Q: Which surface of the target does this binder cover?

A: A patch of strands, neighboring loops and a little helix on the molybdopterin synthase sulfur carrier subunit from the Terrabacteria group. All structures and binding effects here are computed, and none has been tested experimentally.

Q: The target sequence is: MVKVLLFAQFQEAAGRESVEIDAAGHPVSHVKSVLKENYGILELDDANVAVNEEYTNMSTELKDGDTVAFIPPVSGG

The starting 76-residue minibinder is: MSAREMRRVKRELEEKLITIINLSMRPPTREDKRLVRRLRGEVLEMVRRYGEYFDDTLMAFVRLALQAAEMVLNAQ

The two are predicted to dock like this:
Amino acid sequence: MVKVLLFAQFQEAAGRESVEIDAAGHPVSHVKSVLKENYGILELDDANVAVNEEYTNMSTELKDGDTVAFIPPVSGG
Amino acid sequence: MSAREMRRVKRELEEKLITIINLSMRPPTREDKRLVRRLRGEVLEMVRRYGEYFDDTLMAFVRLALQAAEMVLNAQ
């Protein structure tokens, strides 16, 4: 299980601060797809991402117990 | 503290965190460093004043933004 922290408009869209997703062994981009399909959170393509409080990219492979955070981009940019 | 006031404080904080993090994703200008230094100070003051009311998720984003601020301010 991977814990996903939801910030700003992503938190508002989901109606909760965090979710748990079965994504161990998958890249961060898999979590992006799950958020889109299950919570209707769009606009993740330009988001910055961190895993376990370390900035990284969408291709990073996740492990059980990891925490993922998505940070929205600056609007208009 | 009222729920409305807390939502306003959280929104203001979130905007500052987003700005700092996004500035850290590119080589900073001198003006970017000045802005980040100011925003970092404002974030730290908001945490000092309101931090006992922030949930663990918001504090995780605060830590990410403070990390990003250090990257900007230490960049050559």

Each step alters the incumbent, the best binder so far. Binder Leu17 touches target Phe7, and binder Phe61 touches target Leu5, Leu6, Phe7, Ala69 and Ile71. How does Leu17 to Val with Phe61 to Tyr rank?

A: Level with the incumbent in predicted binding, so neither is kept. Val17 still meets target Phe7, and Tyr61 hydrogen-bonds to the backbone of target Leu5 and Phe70, without evident benefit.

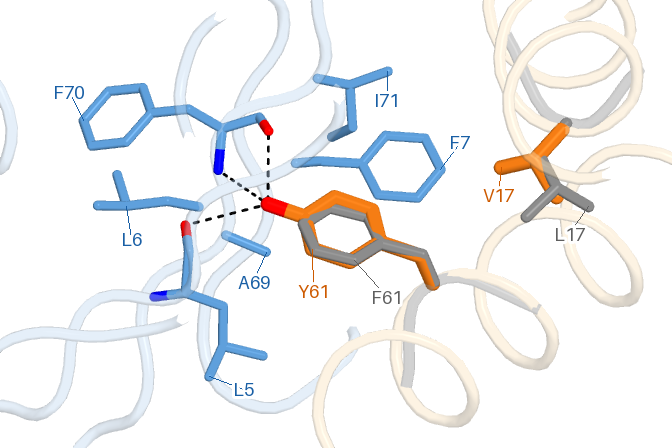
Leu17 to Val and Phe61 to Tyr near target Leu5, Phe7 and Phe70, with old side chains gray, new ones orange and target residues blue. These views use one predicted model apiece and draw its polar contacts as dashes; a bond that most other predictions lack is treated as absent in the text.

Q: Binder Leu64 rests against target Ala50, Glu53 and Tyr55, with a backbone hydrogen bond to Tyr55. Does Leu64 to Lys gain binding?

A: No, it is predicted to lose a great deal and is dropped. The variant cannot be placed reliably; burying a charge here is probably costly.

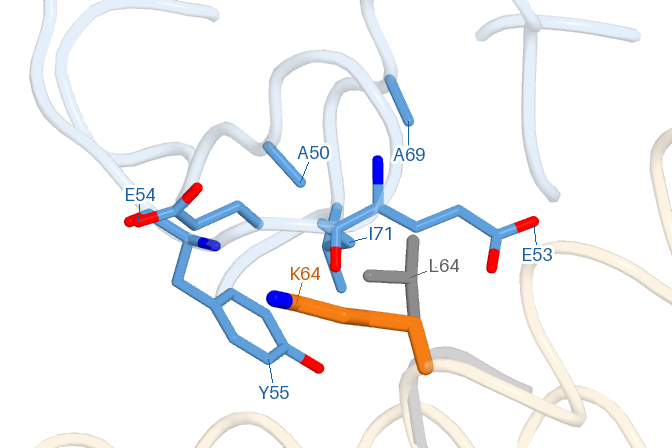
Leu64 to Lys, overlaid on the earlier design's pose, near target Ala50, Glu53 and Tyr55.

Q: Binder Lys10 hydrogen-bonds to target Gln11. What does Lys10 to Thr do?

A: It leaves predicted binding as is, and Lys10 stays. Threonine makes no lasting contact, suggesting the bond contributes little.

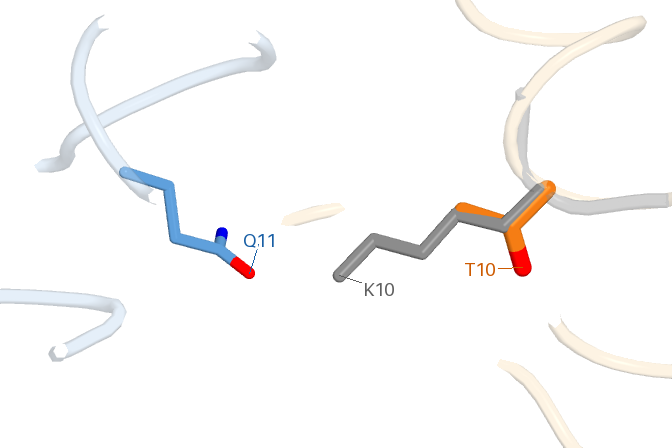
Lys10 to Thr beside target Gln11.

Q: Binder Ile21 touches target Tyr55 and Ile71. Is Ile21 to Val an improvement or a regression?

A: A predicted improvement, and the new incumbent. Valine keeps those contacts and adds target Asn48. Target Phe7 trades binder Glu14, Leu17 and Ile18 for Thr57 and Leu64, so the smaller side chain may let the helices settle differently.

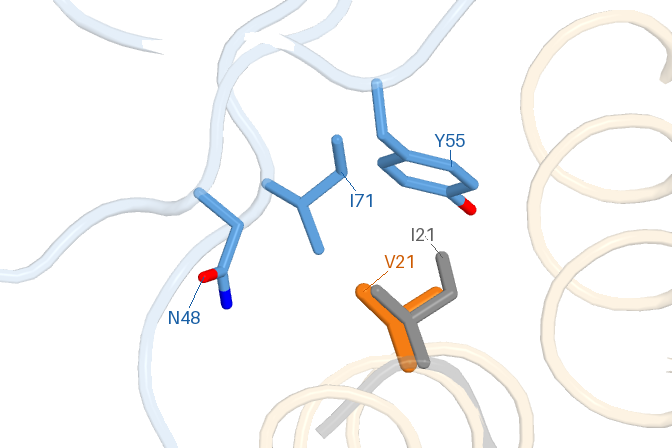
Ile21 to Val among target Asn48, Tyr55 and Ile71.

Q: Binder Met25 touches target Asn48 and Tyr55, and binder Ala65 grazes that tyrosine. Does Met25 to Gln with Ala65 to Gly weaken or strengthen the grip?

A: It strengthens the modeled grip, and both carry forward. Gln25 touches only target Asn48, while Gly65 still grazes target Tyr55. The contacts do not reveal which substitution helps.

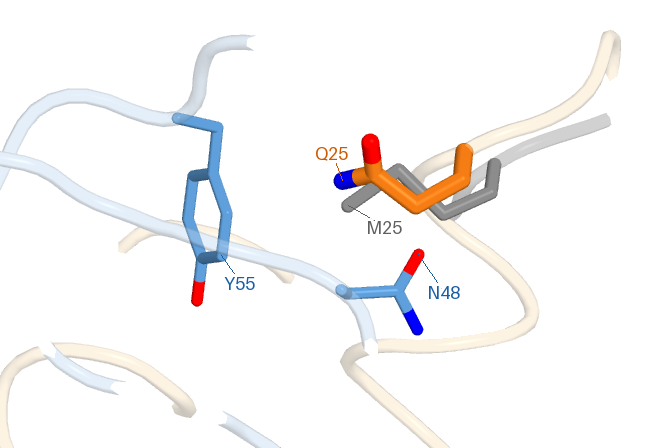
Met25 to Gln beside target Asn48 and Tyr55.

Q: Binder Gln25 now lies against target Asn48. Where does Gln25 to Leu rank?

A: Far below the incumbent in the predictions. Leucine still touches target Asn48, but binder Asn22 loses its hydrogen bond to that residue. The branched side chain may fit poorly here.

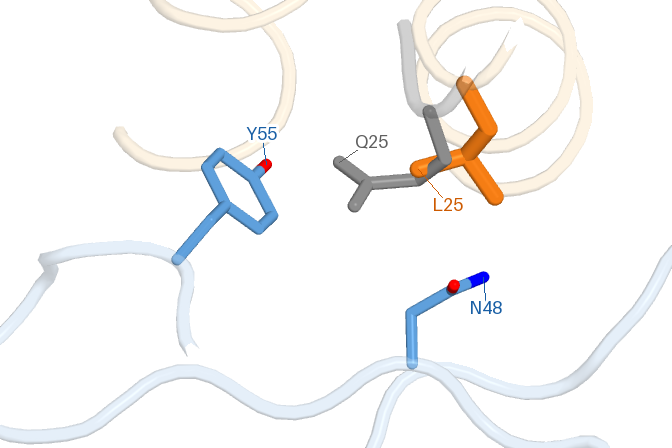
Gln25 to Leu beside target Asn48 and Tyr55.

Q: Binder Ala68 touches target Tyr55. Does Ala68 to Met, together with Gln25 to Leu beside target Asn48, gain binding?

A: No, predicted binding falls steeply, and no dependable arrangement emerges. Leu25 is already damaging alone, so the methionine's share is unknown.

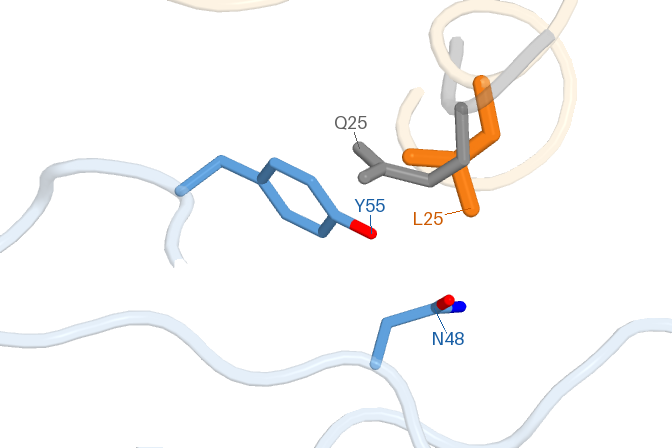
Gln25 to Leu in the paired variant, near target Asn48 and Tyr55.

Q: Binder Asp55 sits near the like-charged target Glu17, and binder Ala60 just brushes target Leu5. How does Asp55 to Ser with Ala60 to Val change binding?

A: It boosts predicted binding, and both join the incumbent. Ser55, in a loop, hydrogen-bonds to target Glu17, while Val60 on helix 3 nestles against target Leu5 and Glu53. Relieved repulsion, fuller packing or both could be responsible.

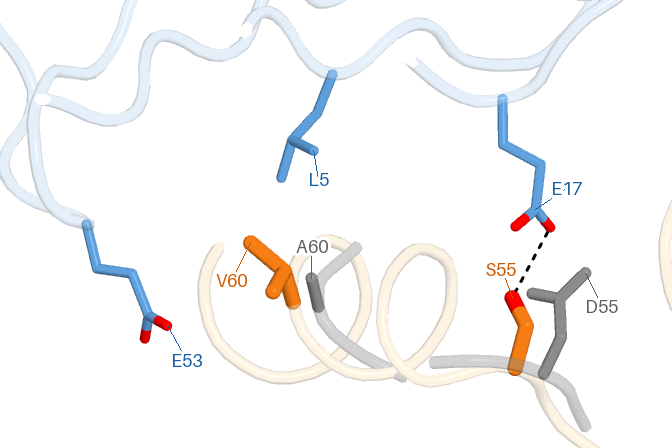
Asp55 to Ser and Ala60 to Val near target Leu5, Glu17 and Glu53.

Q: Binder Glu14 now hydrogen-bonds to the backbone of target Ala8, and binder Asn22 to target Asn48 and the Pro72 backbone. Is Glu14 to Asp with Asn22 to Arg an improvement or a regression?

A: Neither; it is predicted on par, and the incumbent stands. Asp14 still touches target Ala8 and Arg22 skims target Pro73 and Val74. The hydrogen bonds disappear, so they seem dispensable here.

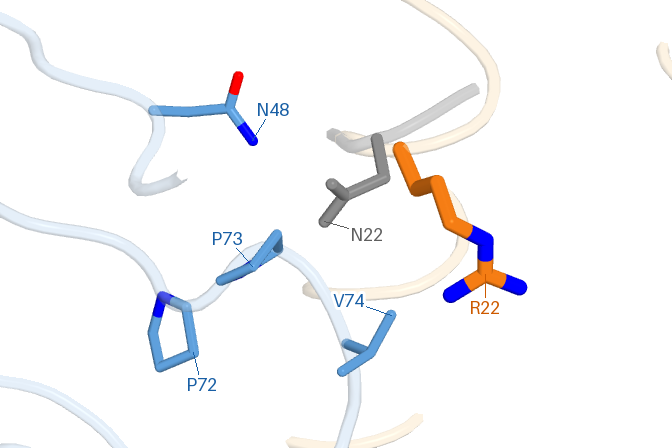
Asn22 to Arg near target Asn48, Pro72, Pro73 and Val74.

Q: Binder Gln25 meets target Asn48, and binder Val60 meets target Leu5 and Glu53. How does Gln25 to Met with Val60 to Thr rank?

A: Level in predicted binding, so neither is adopted. Methionine adds contact with target Tyr55. Threonine keeps valine's partners, probably because their shapes are similar.

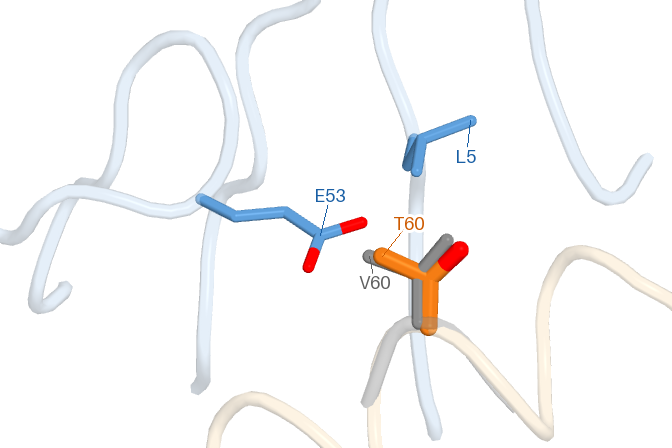
Val60 to Thr beside target Leu5 and Glu53.

Q: Binder Leu64 lies against target Ala50, Glu53 and Tyr55, and binder Gly65 grazes the tyrosine. Does Leu64 to Gly with Gly65 to Glu gain binding?

A: No, the predicted loss is large. Glu65 hydrogen-bonds to target Tyr55, but Gly64 hardly reaches the target. Losing leucine's packing is a likely cause, consistent with the lysine result, though Glu65 may contribute.

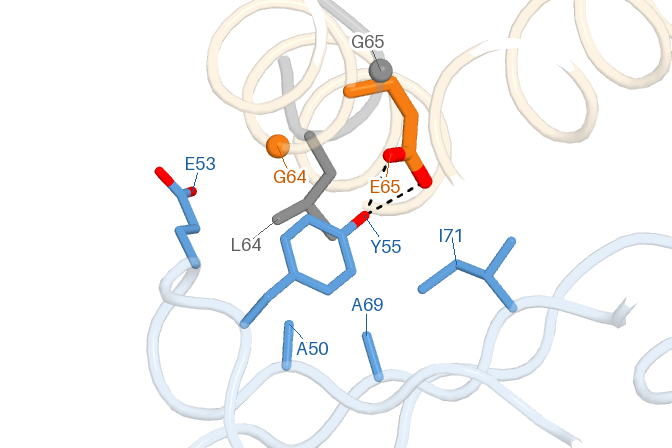
Leu64 to Gly and Gly65 to Glu near target Ala50, Glu53 and Tyr55.

Q: Binder Glu14 touches target Ala8 and bonds to its backbone. What does Glu14 to Leu do?

A: It sharply erodes predicted binding. Leucine contacts target Phe7 and Ala8, while binder Val21 loses target Tyr55 and binder Asn22 loses its bond to target Asn48. Since aspartate is tolerated, an acidic group may help seat helix 1.

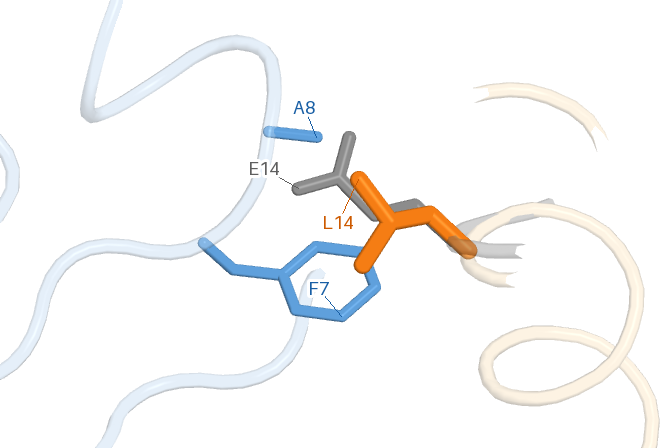
Glu14 to Leu beside target Phe7 and Ala8.

Q: Binder Asn22 bonds to target Asn48 and Pro72, and binder Ala68 touches target Tyr55. Is Asn22 to Ser with Ala68 to Val an improvement or a regression?

A: A large predicted regression. Ser22 touches only target Val74. Val68 stays on target Tyr55, but binder Val21 and Met71 lose that ring. Extra bulk at 68 may push them away, although the substitutions are not separated.

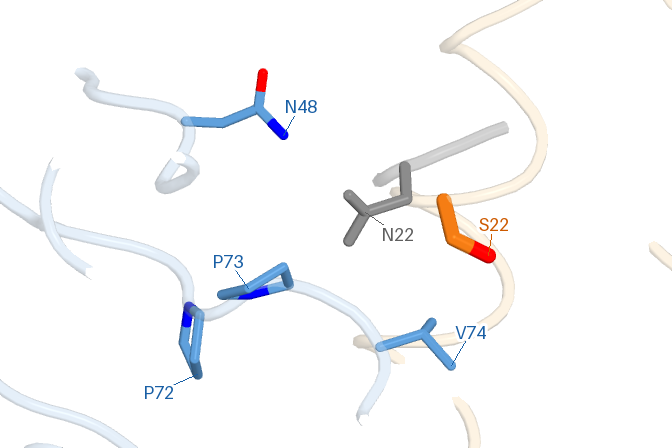
Asn22 to Ser near target Asn48, Pro72, Pro73 and Val74.

Q: Does Glu14 to Arg, replacing the binder's link to the target Ala8 backbone, weaken or strengthen the grip?

A: It greatly weakens the modeled grip. Arginine lies against target Phe7 and Ala8, and binder Val21 again loses target Tyr55. Binder Lys10 also loses its bond to target Gln11. Helix 1 may shift much as with leucine.

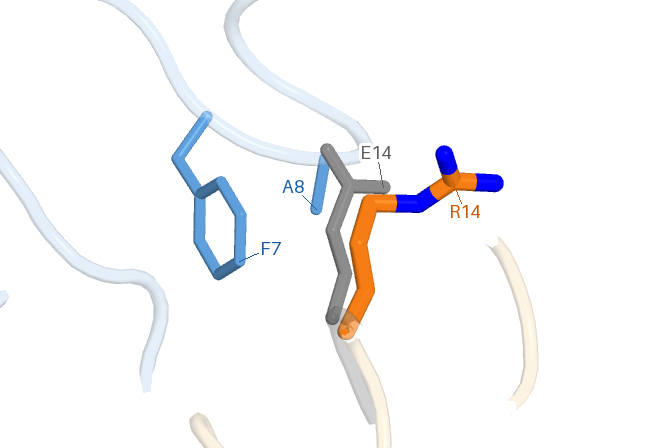
Glu14 to Arg beside target Phe7 and Ala8.

Q: Binder Asn22 bonds to target Asn48 and Pro72, and binder Gln67 to the backbone of target Glu53. Where does Asn22 to Phe with Gln67 to Arg rank?

A: Level in the predictions, so the incumbent stays. Phe22 touches target Val74. Arg67 preserves the backbone bond and adds contact with target Tyr55, which might offset any loss at 22.

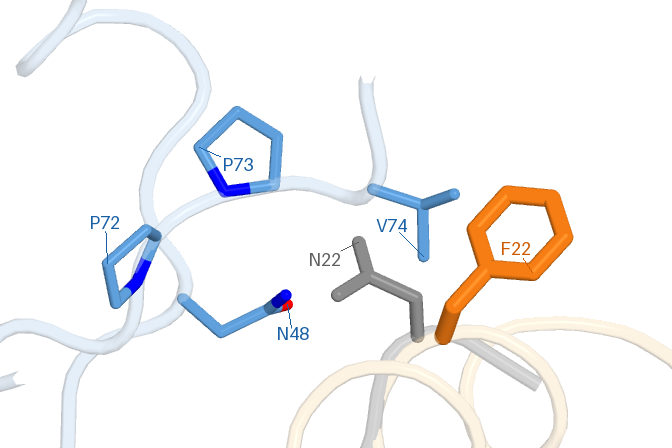
Asn22 to Phe near target Asn48, Pro72, Pro73 and Val74.

Q: Binder Gln25 touches target Asn48. Does Gln25 to Met alone gain binding?

A: No, it is predicted to be neutral, and Gln25 stays. Methionine regains target Tyr55 to no advantage. This hints that Gly65 drives the earlier paired gain, though the binder has since changed elsewhere.

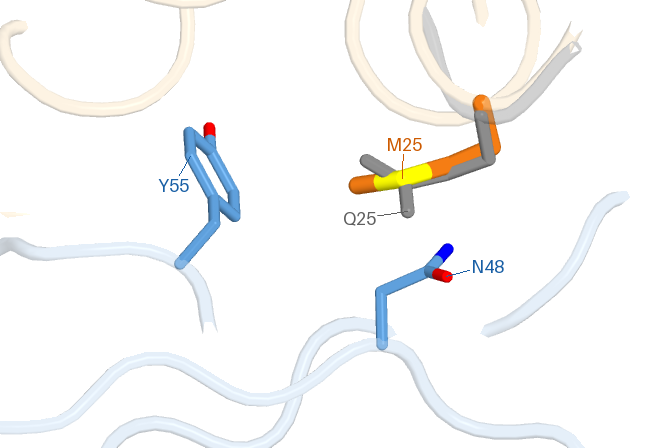
Gln25 to Met beside target Asn48 and Tyr55.

Q: Binder Met71 touches target Tyr55, while binder Asn22 bonds to target Asn48 and Pro72. How does Asn22 to Gly with Met71 to Arg change binding?

A: Expected binding stays about the same, and neither is kept. Gly22 only grazes target Val74, and Arg71 finds no stable partner. Both original side chains seem dispensable, which points toward Val68 as the trouble in the Ser22 variant.

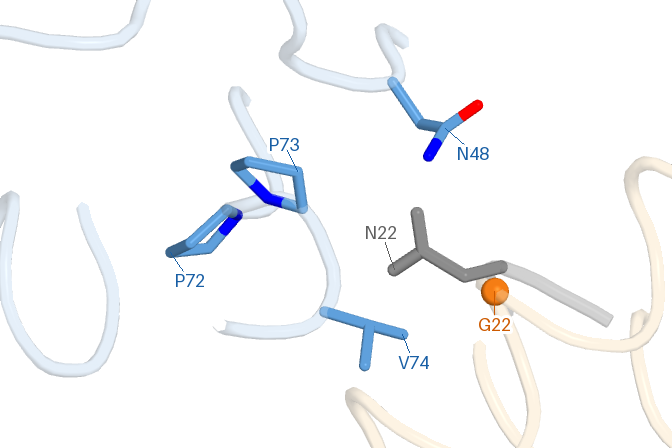
Asn22 to Gly near target Asn48, Pro72, Pro73 and Val74.

Q: Is Glu14 to Tyr, at the binder's contact with target Ala8, an improvement or a regression?

A: A large regression in computed binding. Tyrosine touches target Phe7 and Ala8 without the backbone bond, as leucine and arginine do. That supports a preference for an acidic side chain here.

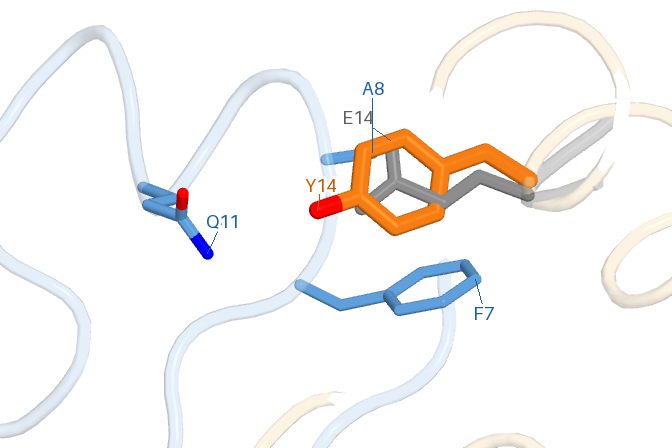
Glu14 to Tyr near target Phe7, Ala8 and Gln11.

Q: Which design ranks best overall?

A: The one carrying Ile21 to Val, Met25 to Gln, Asp55 to Ser, Ala60 to Val and Ala65 to Gly. It is predicted to bind far better than the start, with a confidently modeled interface.

Its sequence is: MSAREMRRVKRELEEKLITIVNLSQRPPTREDKRLVRRLRGEVLEMVRRYGEYFSDTLMVFVRLGLQAAEMVLNAQ

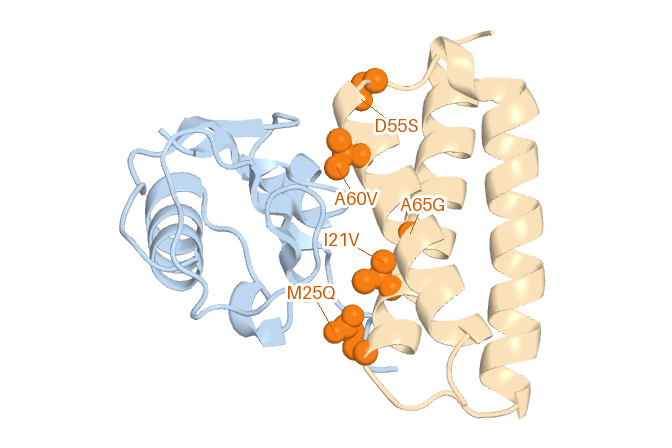
The whole final complex, with the target pale blue, the binder pale orange and side chains that differ from the start as orange spheres.

Q: What does this target want from a binder?

A: The predictions favor close packing by helices 1 and 3 around target Phe7, Tyr55 and Ile71. On the binder, that means leucine at 64, valine over isoleucine at 21, and probably small residues at 65 and 68. Phenylalanine or tyrosine appears to serve at 61, and valine or threonine at 60.

Around that core, they favor an acidic residue at binder position 14, glutamine or methionine at 25, and a neutral hydrogen-bonding partner for target Glu17 at 55, though serine there is assessed only alongside Val60. Binder Arg63 forms a salt bridge with target Glu53 but is never varied. Binder positions 10, 22, 67 and 71 look more forgiving.

The predictions argue against leucine at 25 and against leucine, arginine or tyrosine at 14. They also disfavor lysine at 64 and, less certainly, glycine at 64 or added bulk at 68.